# Nanobody substitutions against a Brachyspira Smr domain-containing protein

A tyrosine on a helix forms the centre of this site on the Smr domain-containing protein from Brachyspira. Around it lie hydrophobic helix residues, a strand available for backbone pairing and a loop lysine.

Target sequence, possibly one domain of the protein: MNLFIDLHRKSAKEARRYFTSLLMMLCILKLLFGDNLSINIEIVFGRGLHSENKRPILKYVILRQAERYKYFGYKYKLNKKTANGSMIITF

Starting nanobody (VHH) sequence: QVQLQESGGGLVQAGGSLRLSCTTSGFDFLFSGLSWFRQAPGEEREFVGAIDGLVGFTDYADSVKGRFTISRDNAKNTFYLQMNSLKTEDTAVYYCAKGKPLWGGYRPSNMEYWGQGTQVTVSS

Predicted complex (target, then binder):
């Protein structure tokens, strides 16, 4: 199953809240369905190349959350096809 | 196959309320998001609000925040748009749409499926 989420116009607080809730829900579903559930998720947060925000604050917030909850058993990596403006999570 | 059908449109006085329905079929509600858009004559379709099916979060355009509420009834495969405190500028054809993003990215170009639309007319 391939899911796509676009957070790049959200505040860091909104994005973090949604992302954490998403990870928790998917972890629960994976526990319930095990190997019968395979999920790939693309999370878009932007590259932060606009003049108002040359620091990718949203990117770092989301990456920190992804690392914090990596004990859920998923893997993640930045998506080079989007010039690191998104990540791929694999459950 | 994905199908979306809006209903519940009509004529209402300013300050009144109306509830629109979007009956859906052909997709898994749990891993889907649904968006409401509207289009006034001569204008492009504009985002109204959305609900995500997995986490259950809602989002709204600033012009409707506090007045419009999206909800769902899983048993009926139906999404609702409750519109309160209606204004004449809310007059439009209202559409429900299913897009590629589960959450975020509320542009018409991201929507893969559209309903036929239902007319809402708010009189002064």

All structures and binding outcomes here are computed, not measured. Numbering is sequential along each chain, without an antibody scheme.

In the starting design, binder Asp52, Val55 and Phe57 of CDR2 and Trp103 of CDR3 surround the central tyrosine, target Tyr18. Binder Leu102 and Trp103 form backbone hydrogen bonds with target Phe4 and Asp6, while binder Asp59 makes a salt bridge with target Lys10.

## Trial 1: p.Gly53Val

With valine at CDR2 position 53, the modelled interface improves, and this variant becomes the working design. Neither residue makes steady contact with the target, so contacts do not explain the gain. Valine may restrict the loop's flexibility.

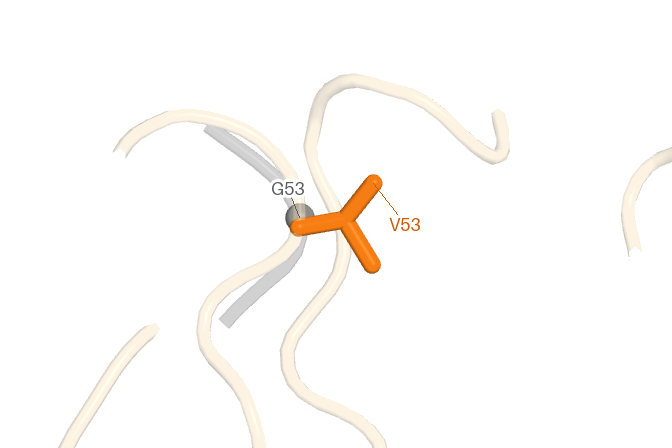
Binder p.Gly53Val, old side chain gray and new orange; target residues, blue in close-ups, are too distant to appear. Here and below, any dashes link polar atoms that lie close in one sampled model; a bond that most other predictions lack is treated as absent in the text.

## Trial 2: p.Gly104Glu

Glutamate at CDR3 position 104 scores far below the working design. Glycine only grazes target Asp6 and Lys10, and the variant cannot be placed reliably. A larger, acidic residue may crowd this spot or repel Asp6.

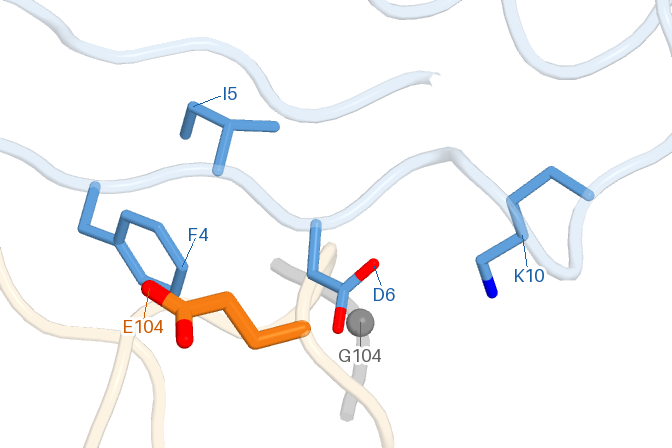
Binder p.Gly104Glu overlaid on the earlier pose, with target Asp6 and Lys10.

## Trial 3: p.Leu54Ile/p.Trp103Met

This pair makes a much poorer predicted binder, with no dependable pose. In the working design, binder Leu54 rests on target Met25 and Leu26, and binder Trp103 covers target Ile5, Lys10 and Tyr18. Methionine lacks the broad ring, but either substitution could be responsible.

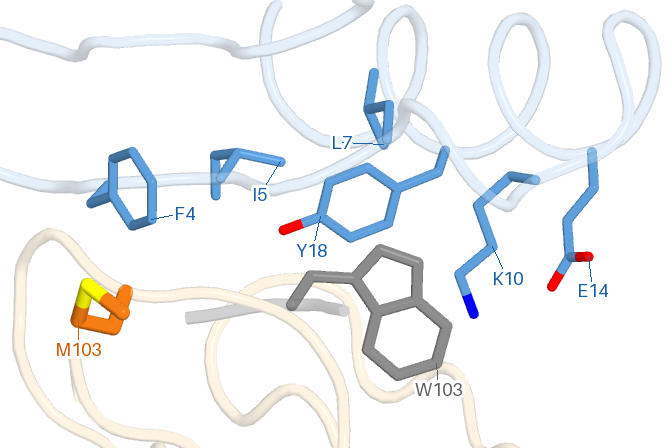
Binder p.Trp103Met overlaid on the earlier pose, with target Ile5, Lys10 and Tyr18.

## Trial 4: p.Gly104Val/p.Tyr106Ala

The modelled interface deteriorates sharply with these CDR3 substitutions, leaving the binding geometry uncertain. Alanine cannot reproduce the hydrogen bond from binder Tyr106 to target Lys10, and valine adds bulk beside target Asp6. Position 104 may need glycine, though this trial does not isolate it.

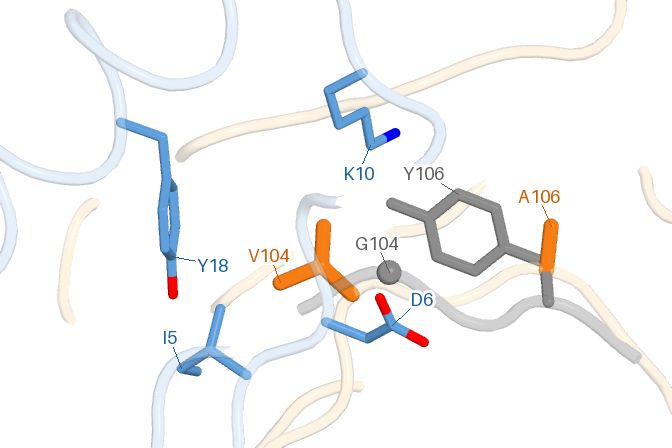
Binder p.Gly104Val/p.Tyr106Ala with target Asp6 and Lys10.

## Trial 5: p.Asp52Thr/p.Tyr106Leu

Together these score far below the working design, and no convincing complex emerges. Both replace hydrogen-bonding residues: binder Asp52 bonds to target Tyr18, and binder Tyr106 to target Lys10. Threonine has less reach and leucine no polar side-chain group, so either could contribute.

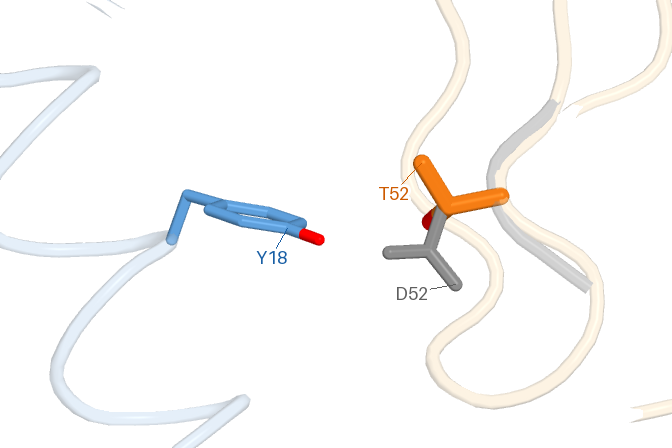
Binder p.Asp52Thr overlaid on the earlier pose, with target Tyr18.

## Trial 6: p.Gly105Lys

Lysine at CDR3 position 105 gives a much poorer predicted binder. Where glycine brushes target Asp6, lysine lies against target Arg9. Bringing those positive charges together plausibly explains the loss.

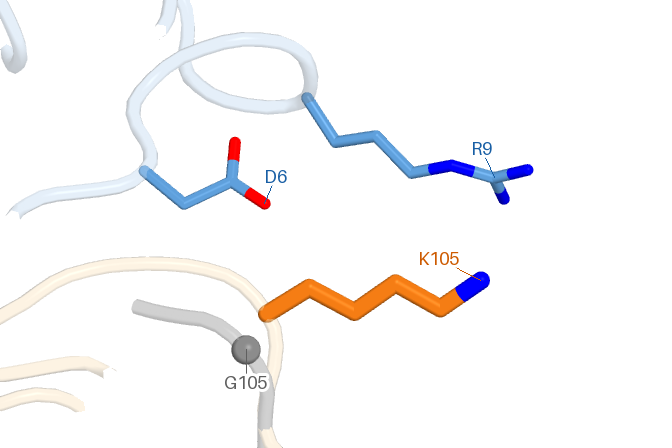
Binder p.Gly105Lys with target Asp6 and Arg9.

## Trial 7: p.Asp52Met/p.Leu54Phe/p.Pro101Arg/p.Trp103Phe

Under these substitutions the modelled interface deteriorates severely. The original binder residues span the site: Asp52 and Trp103 meet target Tyr18, Leu54 meets target Met25, and Pro101 meets target Phe4. With no trustworthy new pose, the cause remains unresolved.

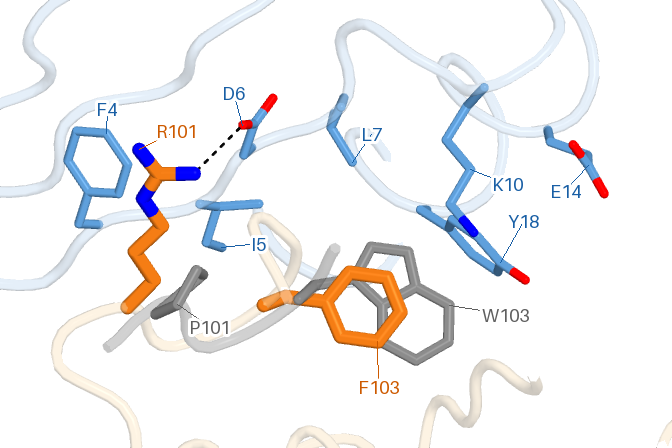
Binder p.Pro101Arg/p.Trp103Phe with target Phe4, Ile5 and Tyr18.

## Trial 8: p.Leu54Phe/p.Pro101Glu/p.Leu102Asp/p.Trp103Leu

This combination scores far below the working design and has no reliable placement. Binder residues 101 to 103 originally lie along target Phe4 and Ile5. Two acids and a smaller replacement for tryptophan probably suit that nonpolar surface poorly, although the CDR2 substitution may also matter.

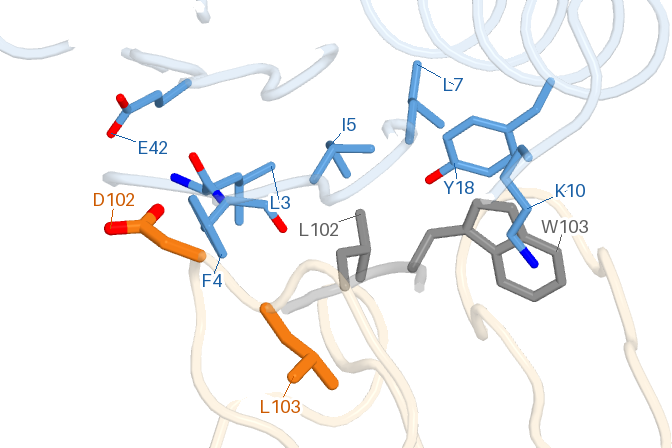
Binder p.Leu102Asp/p.Trp103Leu overlaid on the earlier pose, with target Phe4, Ile5 and Tyr18.

## Trial 9: p.Asp59Asn

Asparagine at CDR2 position 59 yields a much poorer predicted binder, whose pose is uncertain. Aspartate forms a salt bridge with target Lys10 while sitting near target Glu14. Asparagine keeps the size but removes the charge, suggesting that attraction to the lysine outweighs repulsion from the glutamate.

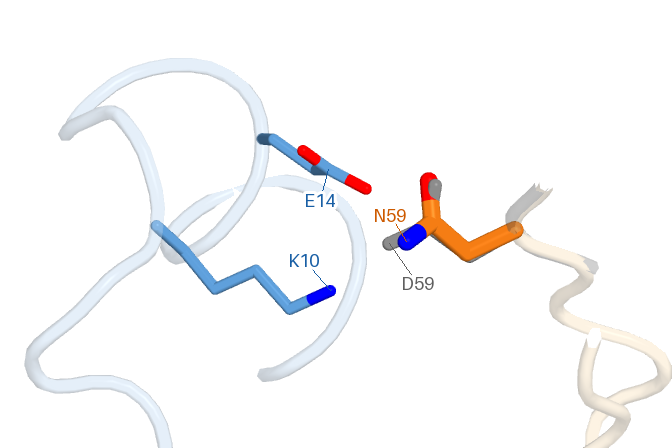
Binder p.Asp59Asn overlaid on the earlier pose, with target Lys10 and Glu14.

## Trial 10: p.Pro101Ala/p.Ser109Glu

This CDR3 pair scores above the working design and is carried forward. Alanine retains proline's packing against target Phe4, while binder position 109 makes no lasting contact before or after. Binder Arg107 is no longer close to target Arg9, which may ease repulsion, but neither substitution can be credited alone.

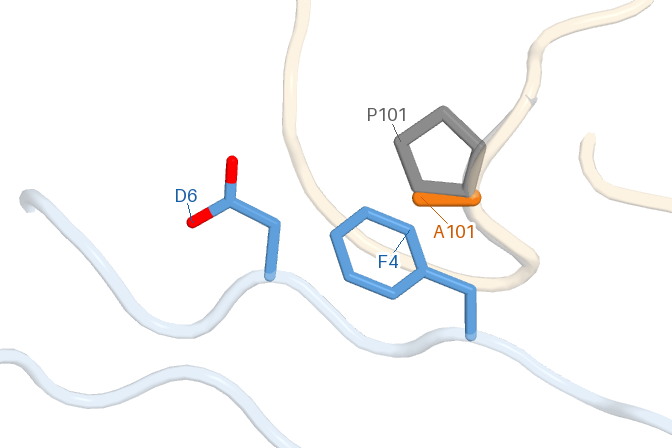
Binder p.Pro101Ala with target Phe4 and Asp6.

## Trial 11: p.Asp52Glu/p.Phe57Met/p.Leu102Tyr/p.Gly105Ser

The modelled interface deteriorates greatly with this set. Binder Glu52 touches target Tyr18 without the former hydrogen bond, and binder Met57 loses phenylalanine's contacts with target Arg17 and Ser21. Binder Tyr102 keeps the backbone pairing and adds target Leu3, while the serine changes little. The losses along the helix may outweigh the extra packing elsewhere.

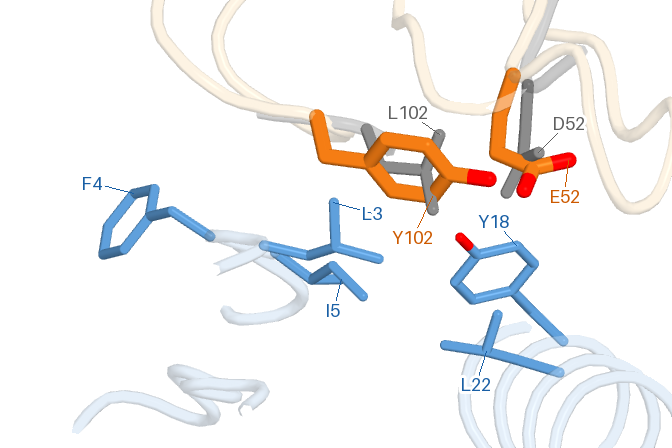
Binder p.Asp52Glu/p.Leu102Tyr with target Leu3, Phe4 and Tyr18.

## Trial 12: p.Leu54Ile

On its own, isoleucine at CDR2 position 54 scores far below the working design. It keeps leucine's contact with target Met25 and adds target Leu22. However, binder Phe31 leaves target Leu3, and binder Tyr106 loses its bond to target Lys10. Branching nearer the backbone may shift how the nanobody sits.

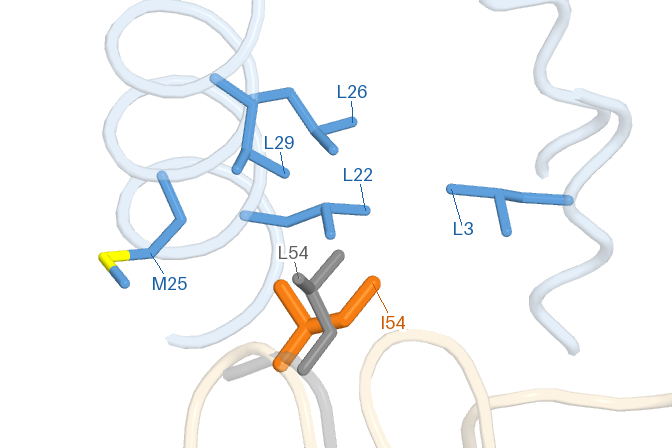
Binder p.Leu54Ile with target Leu22 and Met25.

## Trial 13: p.Asp28Asn/p.Gly105Arg

The pair scores about level with the working design and is not kept. Binder Arg105 lies against target Phe4 and forms a salt bridge with target Asp6, unlike the earlier lysine. In CDR1, Asn28 skims target Met1 and Phe31 gains target Ile39. These added contacts bring no clear predicted benefit.

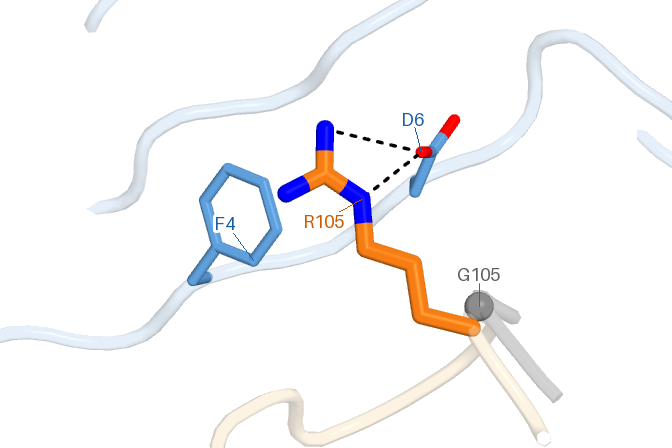
Binder p.Gly105Arg with target Phe4 and Asp6.

## Trial 14: p.Asp52Gly/p.Phe57Tyr

These CDR2 substitutions produce a much poorer predicted binder with no settled pose. Glycine removes the side chain that bonds to target Tyr18, and tyrosine adds a hydroxyl to a ring lying against target Arg17, Tyr18 and Ser21. Either could upset the fit.

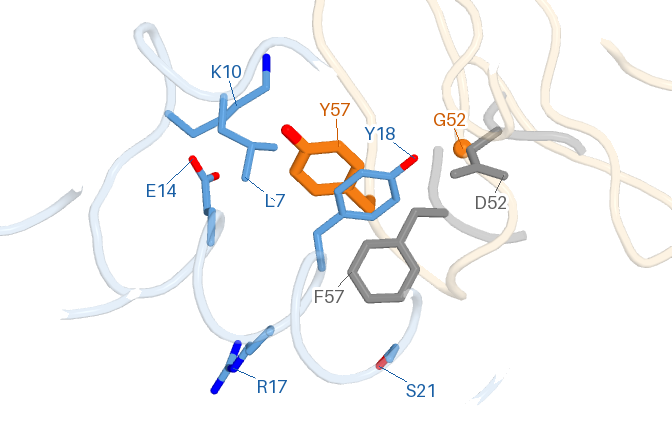
Binder p.Asp52Gly/p.Phe57Tyr with target Arg17, Tyr18 and Ser21.

## Trial 15: p.Val55Ile/p.Leu102Phe/p.Trp103Phe/p.Gly105Asp

With this set, the modelled interface deteriorates. Backbone pairing survives, and binder Ile55 and Phe102 add target Met25 and Leu3, respectively. But binder Phe103 lacks tryptophan's reach to target Ile5 and Lys10, binder Asp105 approaches the like-charged target Asp6, and binder Tyr106 loses its hydrogen bond. Those costs probably dominate.

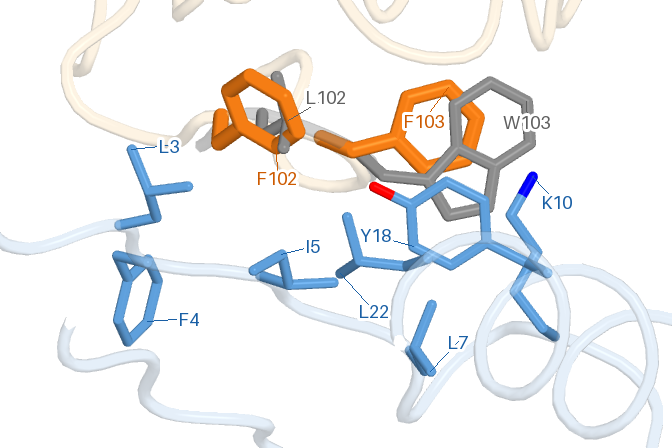
Binder p.Leu102Phe/p.Trp103Phe with target Leu3, Ile5, Lys10 and Tyr18.

## Trial 16: p.Asp28Asn/p.Gly99Ser/p.Gly105Arg/p.Asn110Asp

This combination is a better predicted binder and becomes the working design. As in trial 13, binder Arg105 engages target Phe4 and Asp6, binder Asn28 grazes target Met1, and binder Phe31 gains target Ile39. The difference is CDR3 Ser99 and Asp110, neither in steady contact with the target. One or both may help indirectly by shaping the loop.

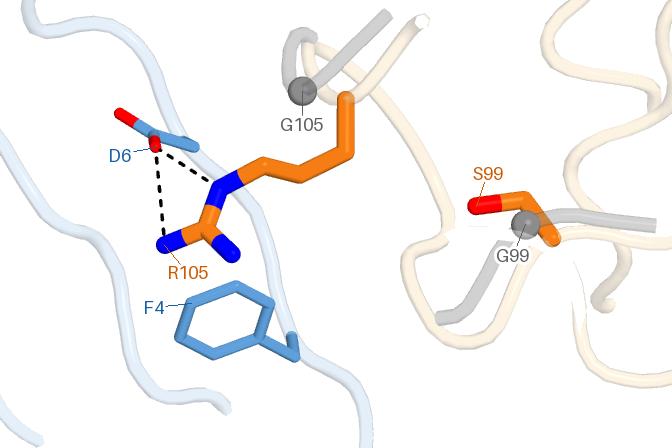
Binder p.Gly99Ser/p.Gly105Arg with target Phe4 and Asp6.

## Trial 17: p.Asp59Pro

Proline at CDR2 position 59 scores below the working design. The salt bridge to target Lys10 disappears, along with binder Tyr106's hydrogen bond and binder Arg105's packing. Binder Trp103 gains target Leu7 and Glu14, apparently too little to compensate. Again, the negative charge seems important.

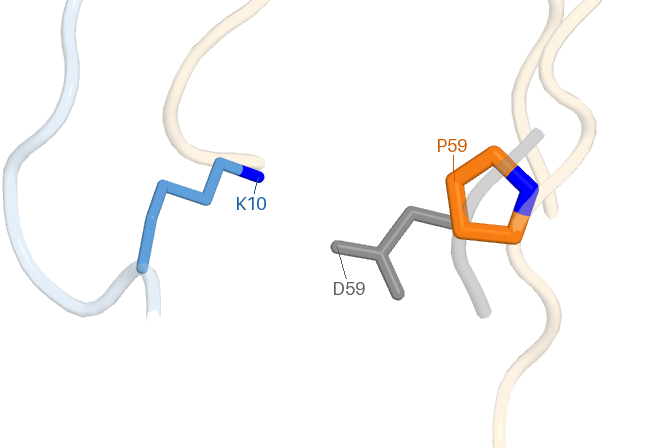
Binder p.Asp59Pro with target Lys10.

## Trial 18: p.Asn28Thr/p.Phe31Leu/p.Arg105Ala/p.Tyr106Lys

The modelled interface deteriorates steeply with these substitutions. Binder Thr28 and Leu31 both meet target Met1, but leucine gives up phenylalanine's contacts with target Leu3, Leu29 and Ile39. Alanine loses the salt bridge to target Asp6, and binder Lys106 replaces a hydrogen bond with a like charge beside target Lys10. Any of these losses could contribute.

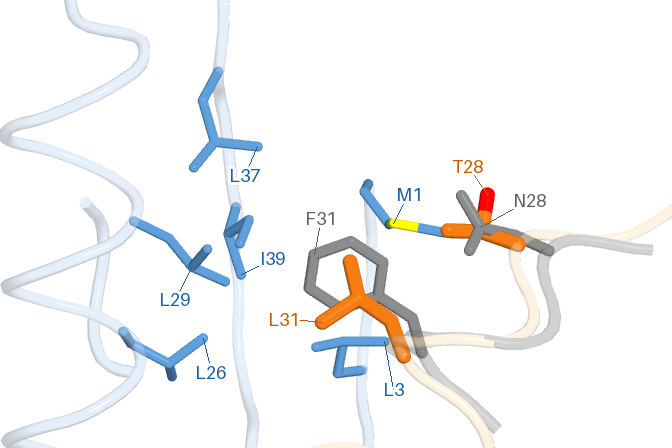
Binder p.Asn28Thr/p.Phe31Leu with target Met1, Leu3, Leu29 and Ile39.

## The resulting design

The best design comes from trial 16 and carries p.Asp28Asn/p.Gly53Val/p.Gly99Ser/p.Pro101Ala/p.Gly105Arg/p.Ser109Glu/p.Asn110Asp. It is a far better predicted binder than the start, with a confidently modelled interface.

Final sequence: QVQLQESGGGLVQAGGSLRLSCTTSGFNFLFSGLSWFRQAPGEEREFVGAIDVLVGFTDYADSVKGRFTISRDNAKNTFYLQMNSLKTEDTAVYYCAKSKALWGRYRPEDMEYWGQGTQVTVSS

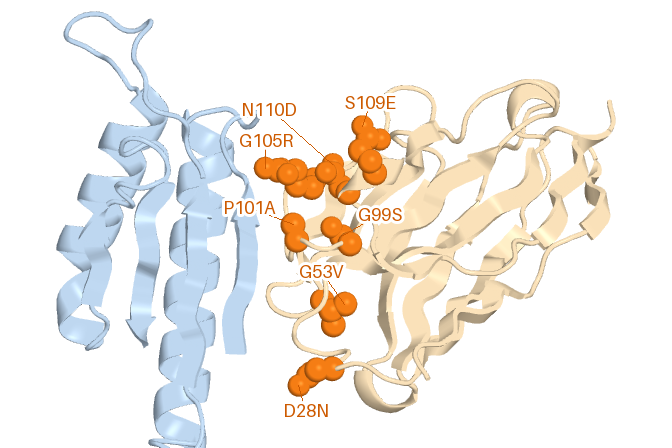
The final complex, target pale blue and binder pale orange, with side chains that differ from the start as orange spheres.

## What this target wants from a binder

The predictions favor enclosing target Tyr18 with a short hydrogen-bonding acid at binder position 52, a compact hydrophobe at 55, phenylalanine at 57 and tryptophan at 103. Binder Leu102 and Trp103 pair with the target strand, and binder Phe31 covers the hydrophobic patch around target Leu3. These preferences rest on contacts and combined substitutions; single substitutions more directly support binder Leu54 against target Met25, Asp59 opposite target Lys10, and Gly104.

The best model also has binder Tyr106 bonding to target Lys10, a small nonpolar residue at 101 against target Phe4, and arginine at 105 reaching target Asp6, although none is tested alone. Every gain includes a substitution outside the contact surface, so loop shape may matter too.

The predictions argue against neutralizing binder Asp59, putting isoleucine at 54, enlarging Gly104, shrinking Trp103, or placing like charges beside target Asp6, Arg9 or Lys10.